Recognition of a Tepidanaerobacter helix-turn-helix protein by an antibody Fv

A glutamine projects from a helix near the N-terminus of the target, a helix-turn-helix domain protein from Tepidanaerobacter, and the starting antibody surrounds it with phenylalanines. All structures and effects described here are computed, and none is confirmed by experiment.

Target: MNIGHRIKQIRIAKGLQGIQLAEKVGITNVYLSYLENGTKIPSIETLQKICDALGITLSEFFMDENANLPPEYQELIENVKVLSPKQLELLNEFLKTLRQ

Starting Fv: VH: QVQLVQSGAEVKKPGASVKVSCKAFGYISPKSRIHWVRQAPGQGLEWVGWIRLDDGETNYAQKFQGRVTMTRDTSISTAYMELSRLRSDDTAVYYCARARPVFEDLDIWGQGTMVTVSS VL: DIQMTQSPSSVSASVGDRVTIACRASESTGKPANWYQQRPGKAPQLLIFANDFLQSGVPSRFSGSGSGTDFTLTINSLQPEDFATYYCQQNYNDRATFGGGTKLEIK

Predicted complex (target, then binder):
Amino acid sequence: MNIGHRIKQIRIAKGLQGIQLAEKVGITNVYLSYLENGTKIPSIETLQKICDALGITLSEFFMDENANLPPEYQELIENVKVLSPKQLELLNEFLKTLRQ
Amino acid sequence: QVQLVQSGAEVKKPGASVKVSCKAFGYISPKSRIHWVRQAPGQGLEWVGWIRLDDGETNYAQKFQGRVTMTRDTSISTAYMELSRLRSDDTAVYYCARARPVFEDLDIWGQGTMVTVSS
Amino acid sequence: DIQMTQSPSSVSASVGDRVTIACRASESTGKPANWYQQRPGKAPQLLIFANDFLQSGVPSRFSGSGSGTDFTLTINSLQPEDFATYYCQQNYNDRATFGGGTKLEIK
Repeated sequence: MNIGHRIKQIRIAKGLQGIQLAEKVGITNVYLSYLENGTKIPSIETLQKICDALGITLSEFFMDENANLPPEYQELIENVKVLSPKQLELLNEFLKTLRQ
Repeated sequence: QVQLVQSGAEVKKPGASVKVSCKAFGYISPKSRIHWVRQAPGQGLEWVGWIRLDDGETNYAQKFQGRVTMTRDTSISTAYMELSRLRSDDTAVYYCARARPVFEDLDIWGQGTMVTVSS
Repeated sequence: DIQMTQSPSSVSASVGDRVTIACRASESTGKPANWYQQRPGKAPQLLIFANDFLQSGVPSRFSGSGSGTDFTLTINSLQPEDFATYYCQQNYNDRATFGGGTKLEIK
């Protein structure tokens, strides 16, 4: 993972300009630019402040949203794909009964 | 590899209601929003609304306010969209899509559910 | 709510061409644009998020840009699989808005 690239991605997604994020964190815009382009690597403390300013947790910053499913779940998904829409609805109703 | 699998095609008469399901396979953050987006034949994408999985908060497009209800059942990782008082111009493919909490982009889409409203 | 105006509504191009698709927000929101590709008969797929970042698995011939109200998707050296419909999208005030789409057809 490129930490600086990720900072920039999230800042843009949140609709923040570089100077706005830098002000929220309490750093210069120049220093933030160095972090985002990879010239400097932030300390954990600085990264936490950046995440706070972005309104996310540190764990959300590093989250791998594409983690692989266990093999058992992959087989289930393939089996579900062949079900009719009505059969899928019935399967969901059945699964509800197992959660009690 | 997260997947969204939707319930199947529905044929309805005007005035009826339809409820479409969207089941998630794999990990989806509780803070994720499940969006519903429809597409009439030959037309573009039209946003219907979203539901947030953890607290059930919803946000509906103004056009659908009063006719759409979105719910979820976190115990089976399933979101639902119900559209009432159907009319022929509601004929469309209805997609569910996951918005990532951090980026808010729609990175995973269901296969779509065709809803046909015949007069 | 905002409107996203996408142009052109359709374009004819040849394999190997460079194509640029534009999207304009009705007001400056400060929010980025996302881009989706939809092949005939298929669900949309995310191509680009946060203006210019490629989704995993998207070829480098796709690129995006944006500032203010103006957003673009560029496809360099079109391939046969790129003939599809493209949509821009923005989130503002917790609501999503899609552009009208651009159908890219083989010349």

Numbering runs sequentially along each chain. Binder residues are labelled VH or VL, and the rest are the target's. The glutamine, Q9, meets VH F103, VL F49 and VL F53. Nearby, VH V102 and VH F103 cover I10, VL P32 and VL A50 lie against I12 and A13, and VH K31 forms a salt bridge with E60. Each mutant is made from, and compared with, the best design so far, the incumbent.

With VL K31->M applied, predicted binding is enhanced. The CDR-L1 lysine only grazes A13 and K14, whereas methionine rests against K14, and a shift in pose brings VH F103 onto A13. Removing a positive charge beside a target lysine probably helps. This mutant becomes the incumbent.

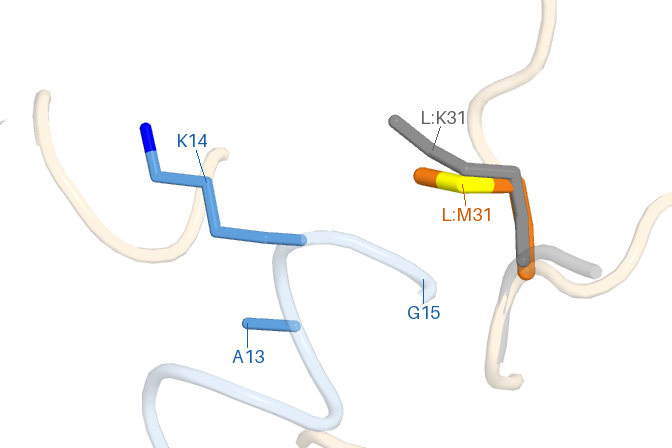
VL K31->M beside A13, K14 and G15, with the old side chain gray, the new one orange and target residues blue. Throughout, dashed lines are the polar contacts of just the one model drawn; a bond that most other predictions lack is treated as absent in the text.

The VL F53->N mutant is predicted to be a far weaker binder than the incumbent. The CDR-L2 phenylalanine spans H5, K8, Q9 and I12, a surface that a short, polar amide is unlikely to cover. No reliable pose emerges for the mutant.

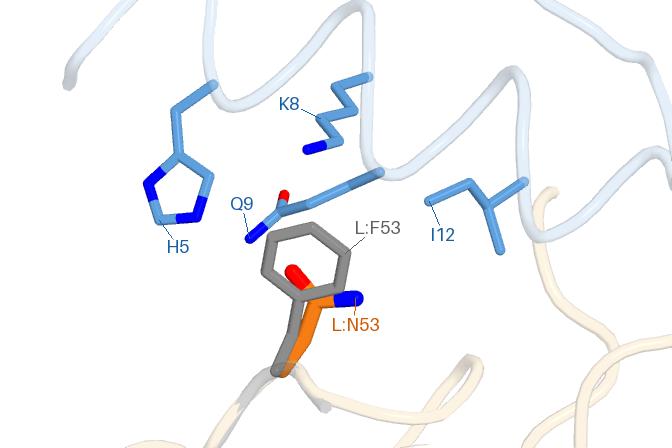
VL F53->N with H5, K8, Q9 and I12.

The expectation is that VL F53->Y weakens binding. Tyrosine keeps Q9 but loses H5, K8 and I12 as the pose shifts. The added hydroxyl seems to prevent the ring from seating as before.

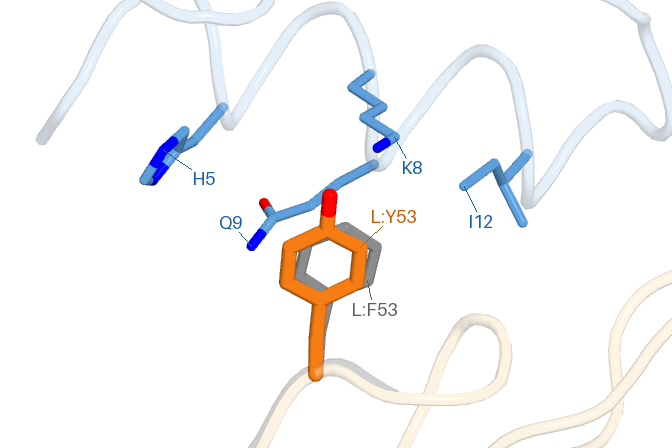
VL F53->Y with H5, K8, Q9 and I12.

With VH R98->S, VL G30->A, VL M31->F and VL F53->W applied, modelled binding is sharply reduced. The complex cannot be placed with confidence. Larger rings may fit poorly against K14 and around Q9, but the four effects cannot be separated.

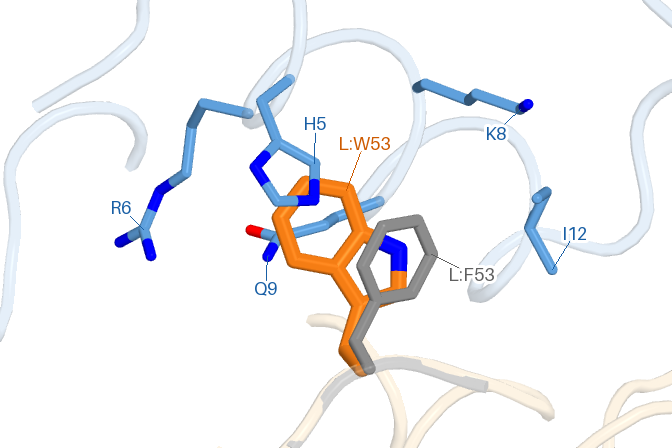
VL F53->W with H5, R6, K8, Q9 and I12.

The mutant pairing VL M31->Y with VL A50->Y is computed to be a much weaker binder. The original side chains touch K14 and I12 respectively, and the tyrosines yield no dependable pose. Crowding against the helix is plausible, especially where only a methyl group stood.

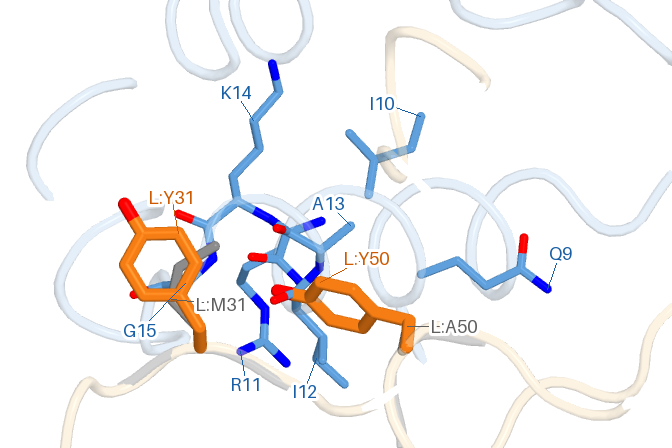
VL A50->Y and VL M31->Y beside the stretch from Q9 to G15.

The prediction is that VL P32->L with VL F53->Q greatly weakens binding. Proline lies against I12 and A13, and phenylalanine also reaches I12, so the pair probably disturbs one hydrophobic patch twice over. The mutant's own contacts remain uncertain.

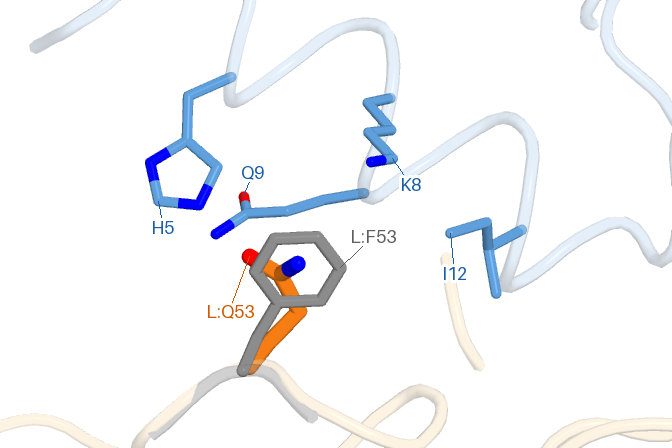
VL F53->Q with H5, K8, Q9 and I12.

With VH P101->V and VH F103->I applied in CDR-H3, predicted binding is greatly enhanced. Proline has no stable contact, whereas valine packs against M63 and E65 and makes a backbone hydrogen bond to E65, perhaps helped by the amide hydrogen that proline lacks. Isoleucine keeps Q9, I10 and A13 but releases R6.

The pose also shifts. VH R98 gains a salt bridge to E65 and a hydrogen bond to its backbone, and the VH Q1 backbone pairs with that of A67. VH R100 loses its salt bridge to D64, and VL F53 leaves I12. Neither substitution can be credited alone, and both enter the incumbent.

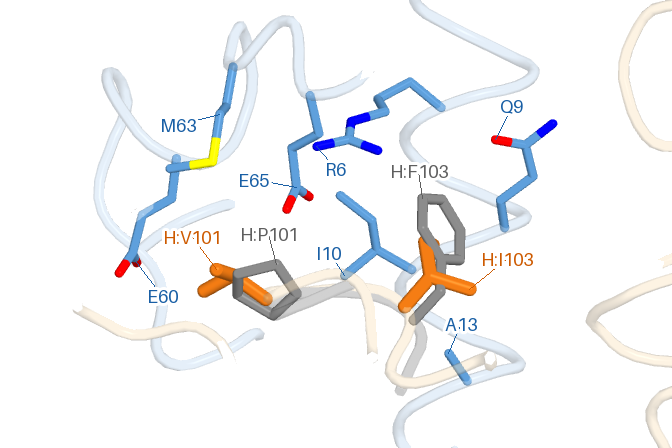
VH F103->I and VH P101->V with Q9, I10, A13, M63 and E65.

Set against this new incumbent, the VL P32->H mutant is predicted to be a far weaker binder. It finds no convincing pose. The compact proline ring probably suits nonpolar I12 and A13 better than a larger, polar imidazole does.

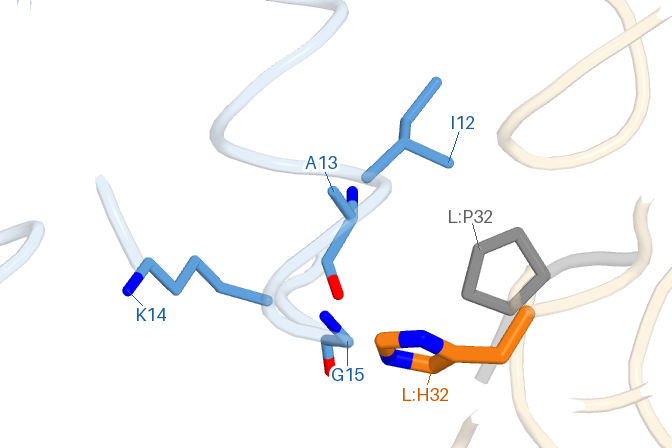
VL P32->H with I12, A13, K14 and G15.

VL F53->M is expected to weaken binding. Methionine retains K8 and Q9 and adds H5, so the contacts alone do not explain the loss. A flat, rigid ring may pack at less cost than a flexible chain.

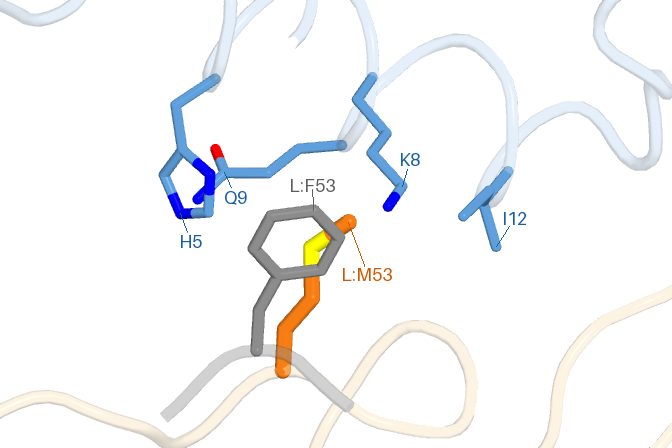
VL F53->M with H5, K8, Q9 and I12.

With VH R98->D applied, computed binding is reduced. Arginine pairs with E65 and hydrogen-bonds to its backbone and to N66, while aspartate holds nothing steadily. The pose shifts, and links from VH R100 and VH V101 to E65 and from VH Q1 to A67 also lapse. This acidic region presumably disfavors another negative charge.

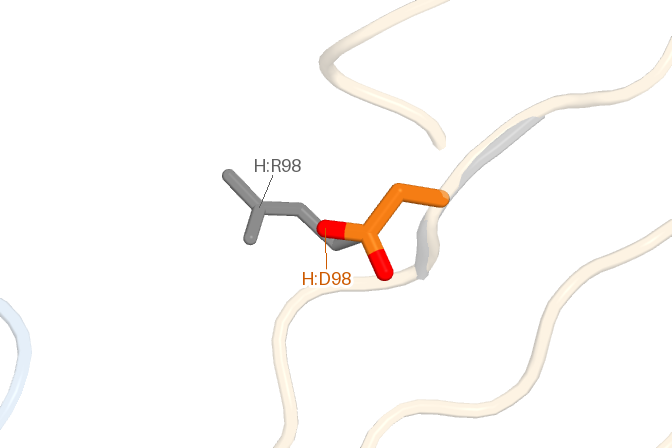
VH R98->D, with no target residue near enough to draw.

The mutant combining VH R33->P, VH I103->L, VL F49->Y and VL Q55->E is modelled as a much weaker binder. Leucine gives up A13, tyrosine adds a hydrogen bond to Q9, and the other two positions have no lasting contact before or after. Such small changes do not explain the loss, which may be indirect, for instance through proline distorting CDR-H1.

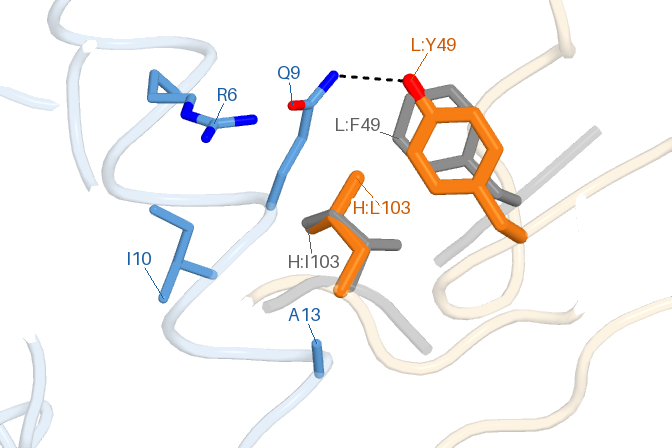
VH I103->L and VL F49->Y with R6, Q9, I10 and A13.

The expectation is that VL F49->T leaves binding about unchanged. The framework phenylalanine leans on Q9, which threonine hardly reaches. That contact appears to contribute little.

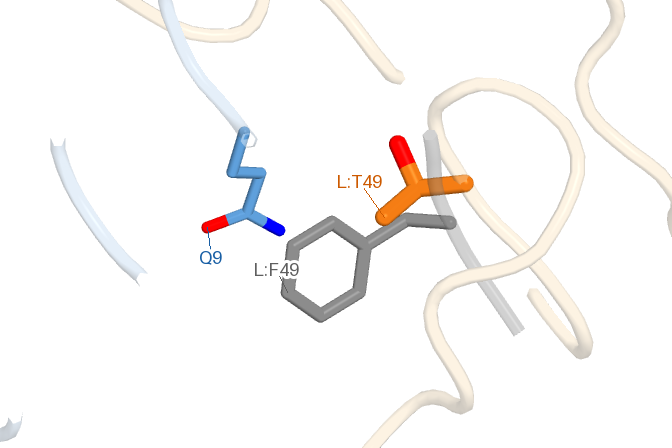
VL F49->T beside Q9.

With VH V102->P and VH I103->L applied, predicted binding is roughly maintained. Proline keeps I10 and I56 but loses E60, and leucine keeps Q9 and I10 but loses A13. VH V101 trades M63 for E60, and some contacts with E65 lapse. Continued nonpolar cover of I10 may explain the tolerance. The incumbent stays.

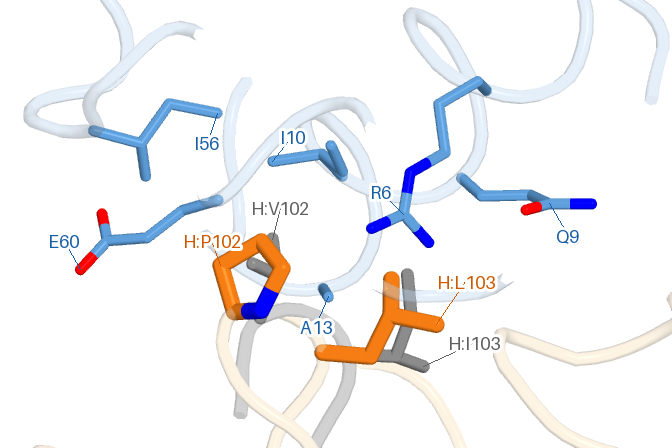
VH V102->P and VH I103->L with Q9, I10, A13, I56 and E60.

The VH G26->I mutant is computed to be a roughly equivalent binder and is not retained. A glancing contact with L69 gives way to one with N68. In the shifted pose VH Y27 meets Q74 and E78 while VH Q1 releases A67, changes that may cancel.

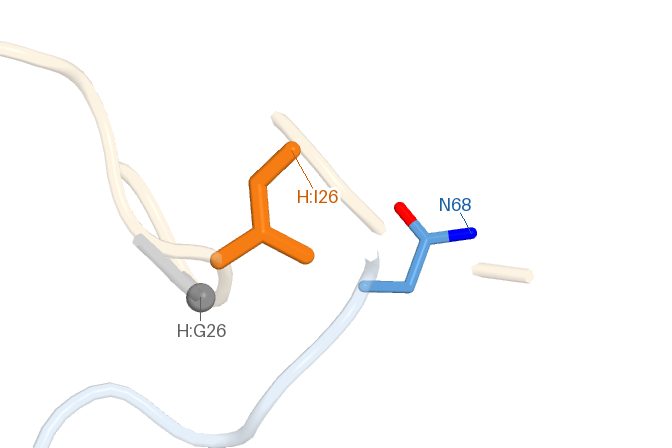
VH G26->I beside N68.

The prediction is that VL P32->Y with VL F53->N greatly weakens binding. The substitutions replace the proline on I12 and A13 and the ring on K8 and Q9, leaving no trustworthy pose. Asparagine alone is very costly in an earlier incumbent, so the share of tyrosine is unknown.

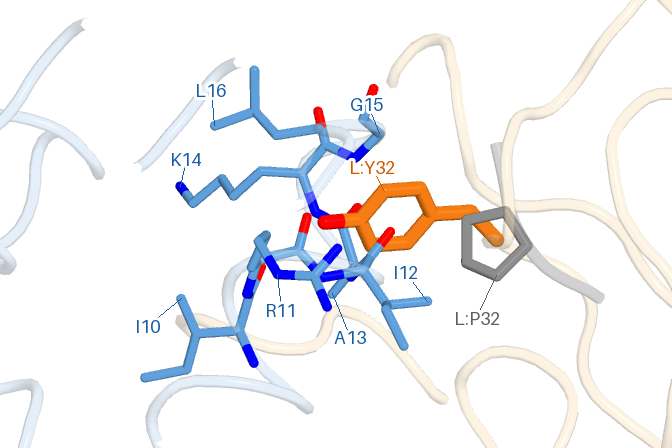
VL P32->Y beside the stretch from I10 to L16.

With VH R100->Y and VH V102->P applied, modelled binding is sharply reduced. Tyrosine exchanges arginine's packing on E65 for hydrogen bonds to R6 and the M63 backbone, and proline again loses E60. Despite some new packing nearby, VH R98 and VH V101 lose hydrogen bonds to E65. Since this proline is tolerated alongside VH L103, tyrosine or the combination is the likelier cause.

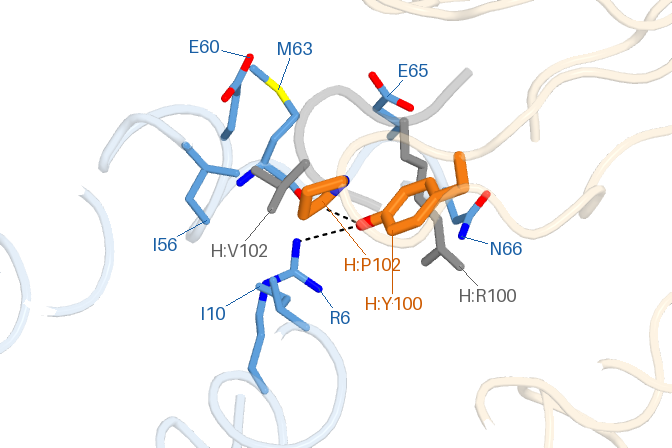
VH V102->P and VH R100->Y with R6, I10, E60, M63 and E65.

The mutant carrying VH G26->R, VH S29->Y, VH I103->L and VL D52->E is predicted to be a stronger binder. Glutamate, one methylene longer than the unengaged aspartate, forms a salt bridge with K8. Tyrosine, like serine, lies against M63 but offers a broader surface. Arginine finds no steady partner, leucine drops A13, and VH Q1 releases A67 as the pose shifts. The salt bridge and the ring are plausible contributors, though neither is tested alone. All four substitutions carry forward.

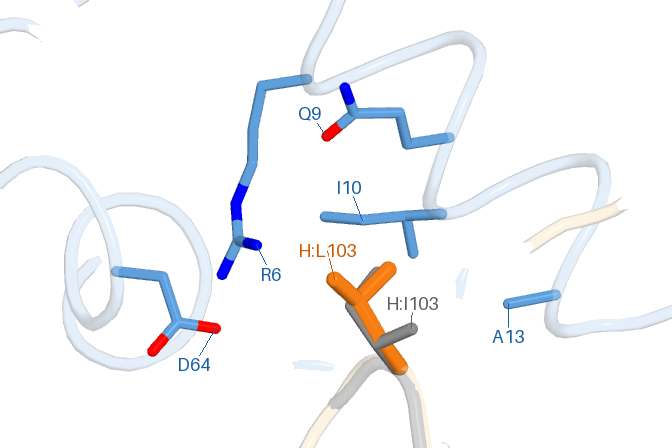
VH I103->L with R6, Q9, I10, A13 and D64.

VL P32->W with VL A50->F is expected to weaken binding greatly. Both original residues sit against I12, with proline also on A13, and the mutant has no well-defined pose. There is probably too little room for large rings.

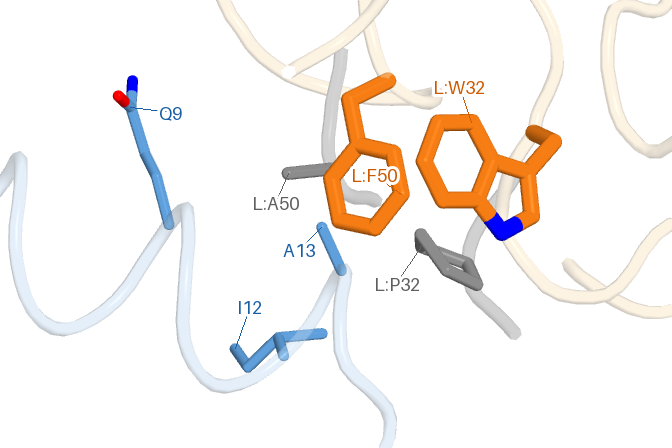
VL A50->F and VL P32->W with Q9, I12 and A13.

The best design overall differs from the start by VH G26->R, VH S29->Y, VH P101->V, VH F103->L, VL K31->M and VL D52->E. It is predicted to bind far more strongly than the start, through a confidently modelled interface.

Final Fv: VH: QVQLVQSGAEVKKPGASVKVSCKAFRYIYPKSRIHWVRQAPGQGLEWVGWIRLDDGETNYAQKFQGRVTMTRDTSISTAYMELSRLRSDDTAVYYCARARVVLEDLDIWGQGTMVTVSS VL: DIQMTQSPSSVSASVGDRVTIACRASESTGMPANWYQQRPGKAPQLLIFANEFLQSGVPSRFSGSGSGTDFTLTINSLQPEDFATYYCQQNYNDRATFGGGTKLEIK

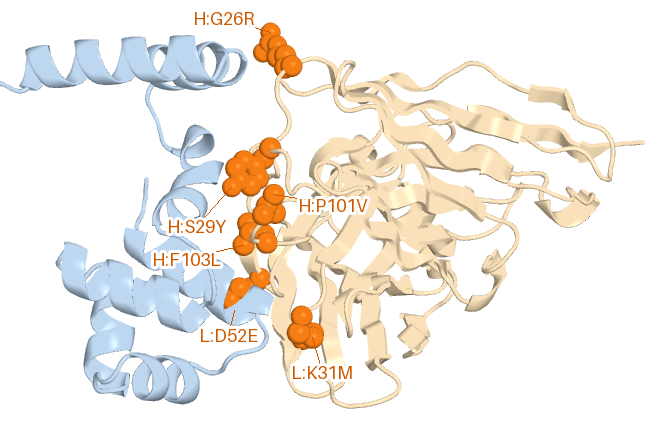
The final complex, with the target pale blue, the binder pale orange and side chains that differ from the start as orange spheres.

The predictions favor close nonpolar packing along the helix from K8 to A13. Phenylalanine at VL 53, over K8 and Q9, outperforms tyrosine, methionine and especially asparagine. Compact VL P32 and VL A50 suit I12, aliphatic residues at VH 102 and VH 103 cover I10, and methionine is preferred to lysine at VL 31. The ring at VL 49 appears dispensable.

Beside this core, the favored design places VH V101 and VH Y29 against M63, though each is tested only with other substitutions, and matches charges through VH K31 with E60 and VL E52 with K8. Arginine appears worth keeping at VH 98 and VH 100, near E65. The predictions disfavor an acid at VH 98, replacement of VL F53, and bulky side chains facing I12 and A13.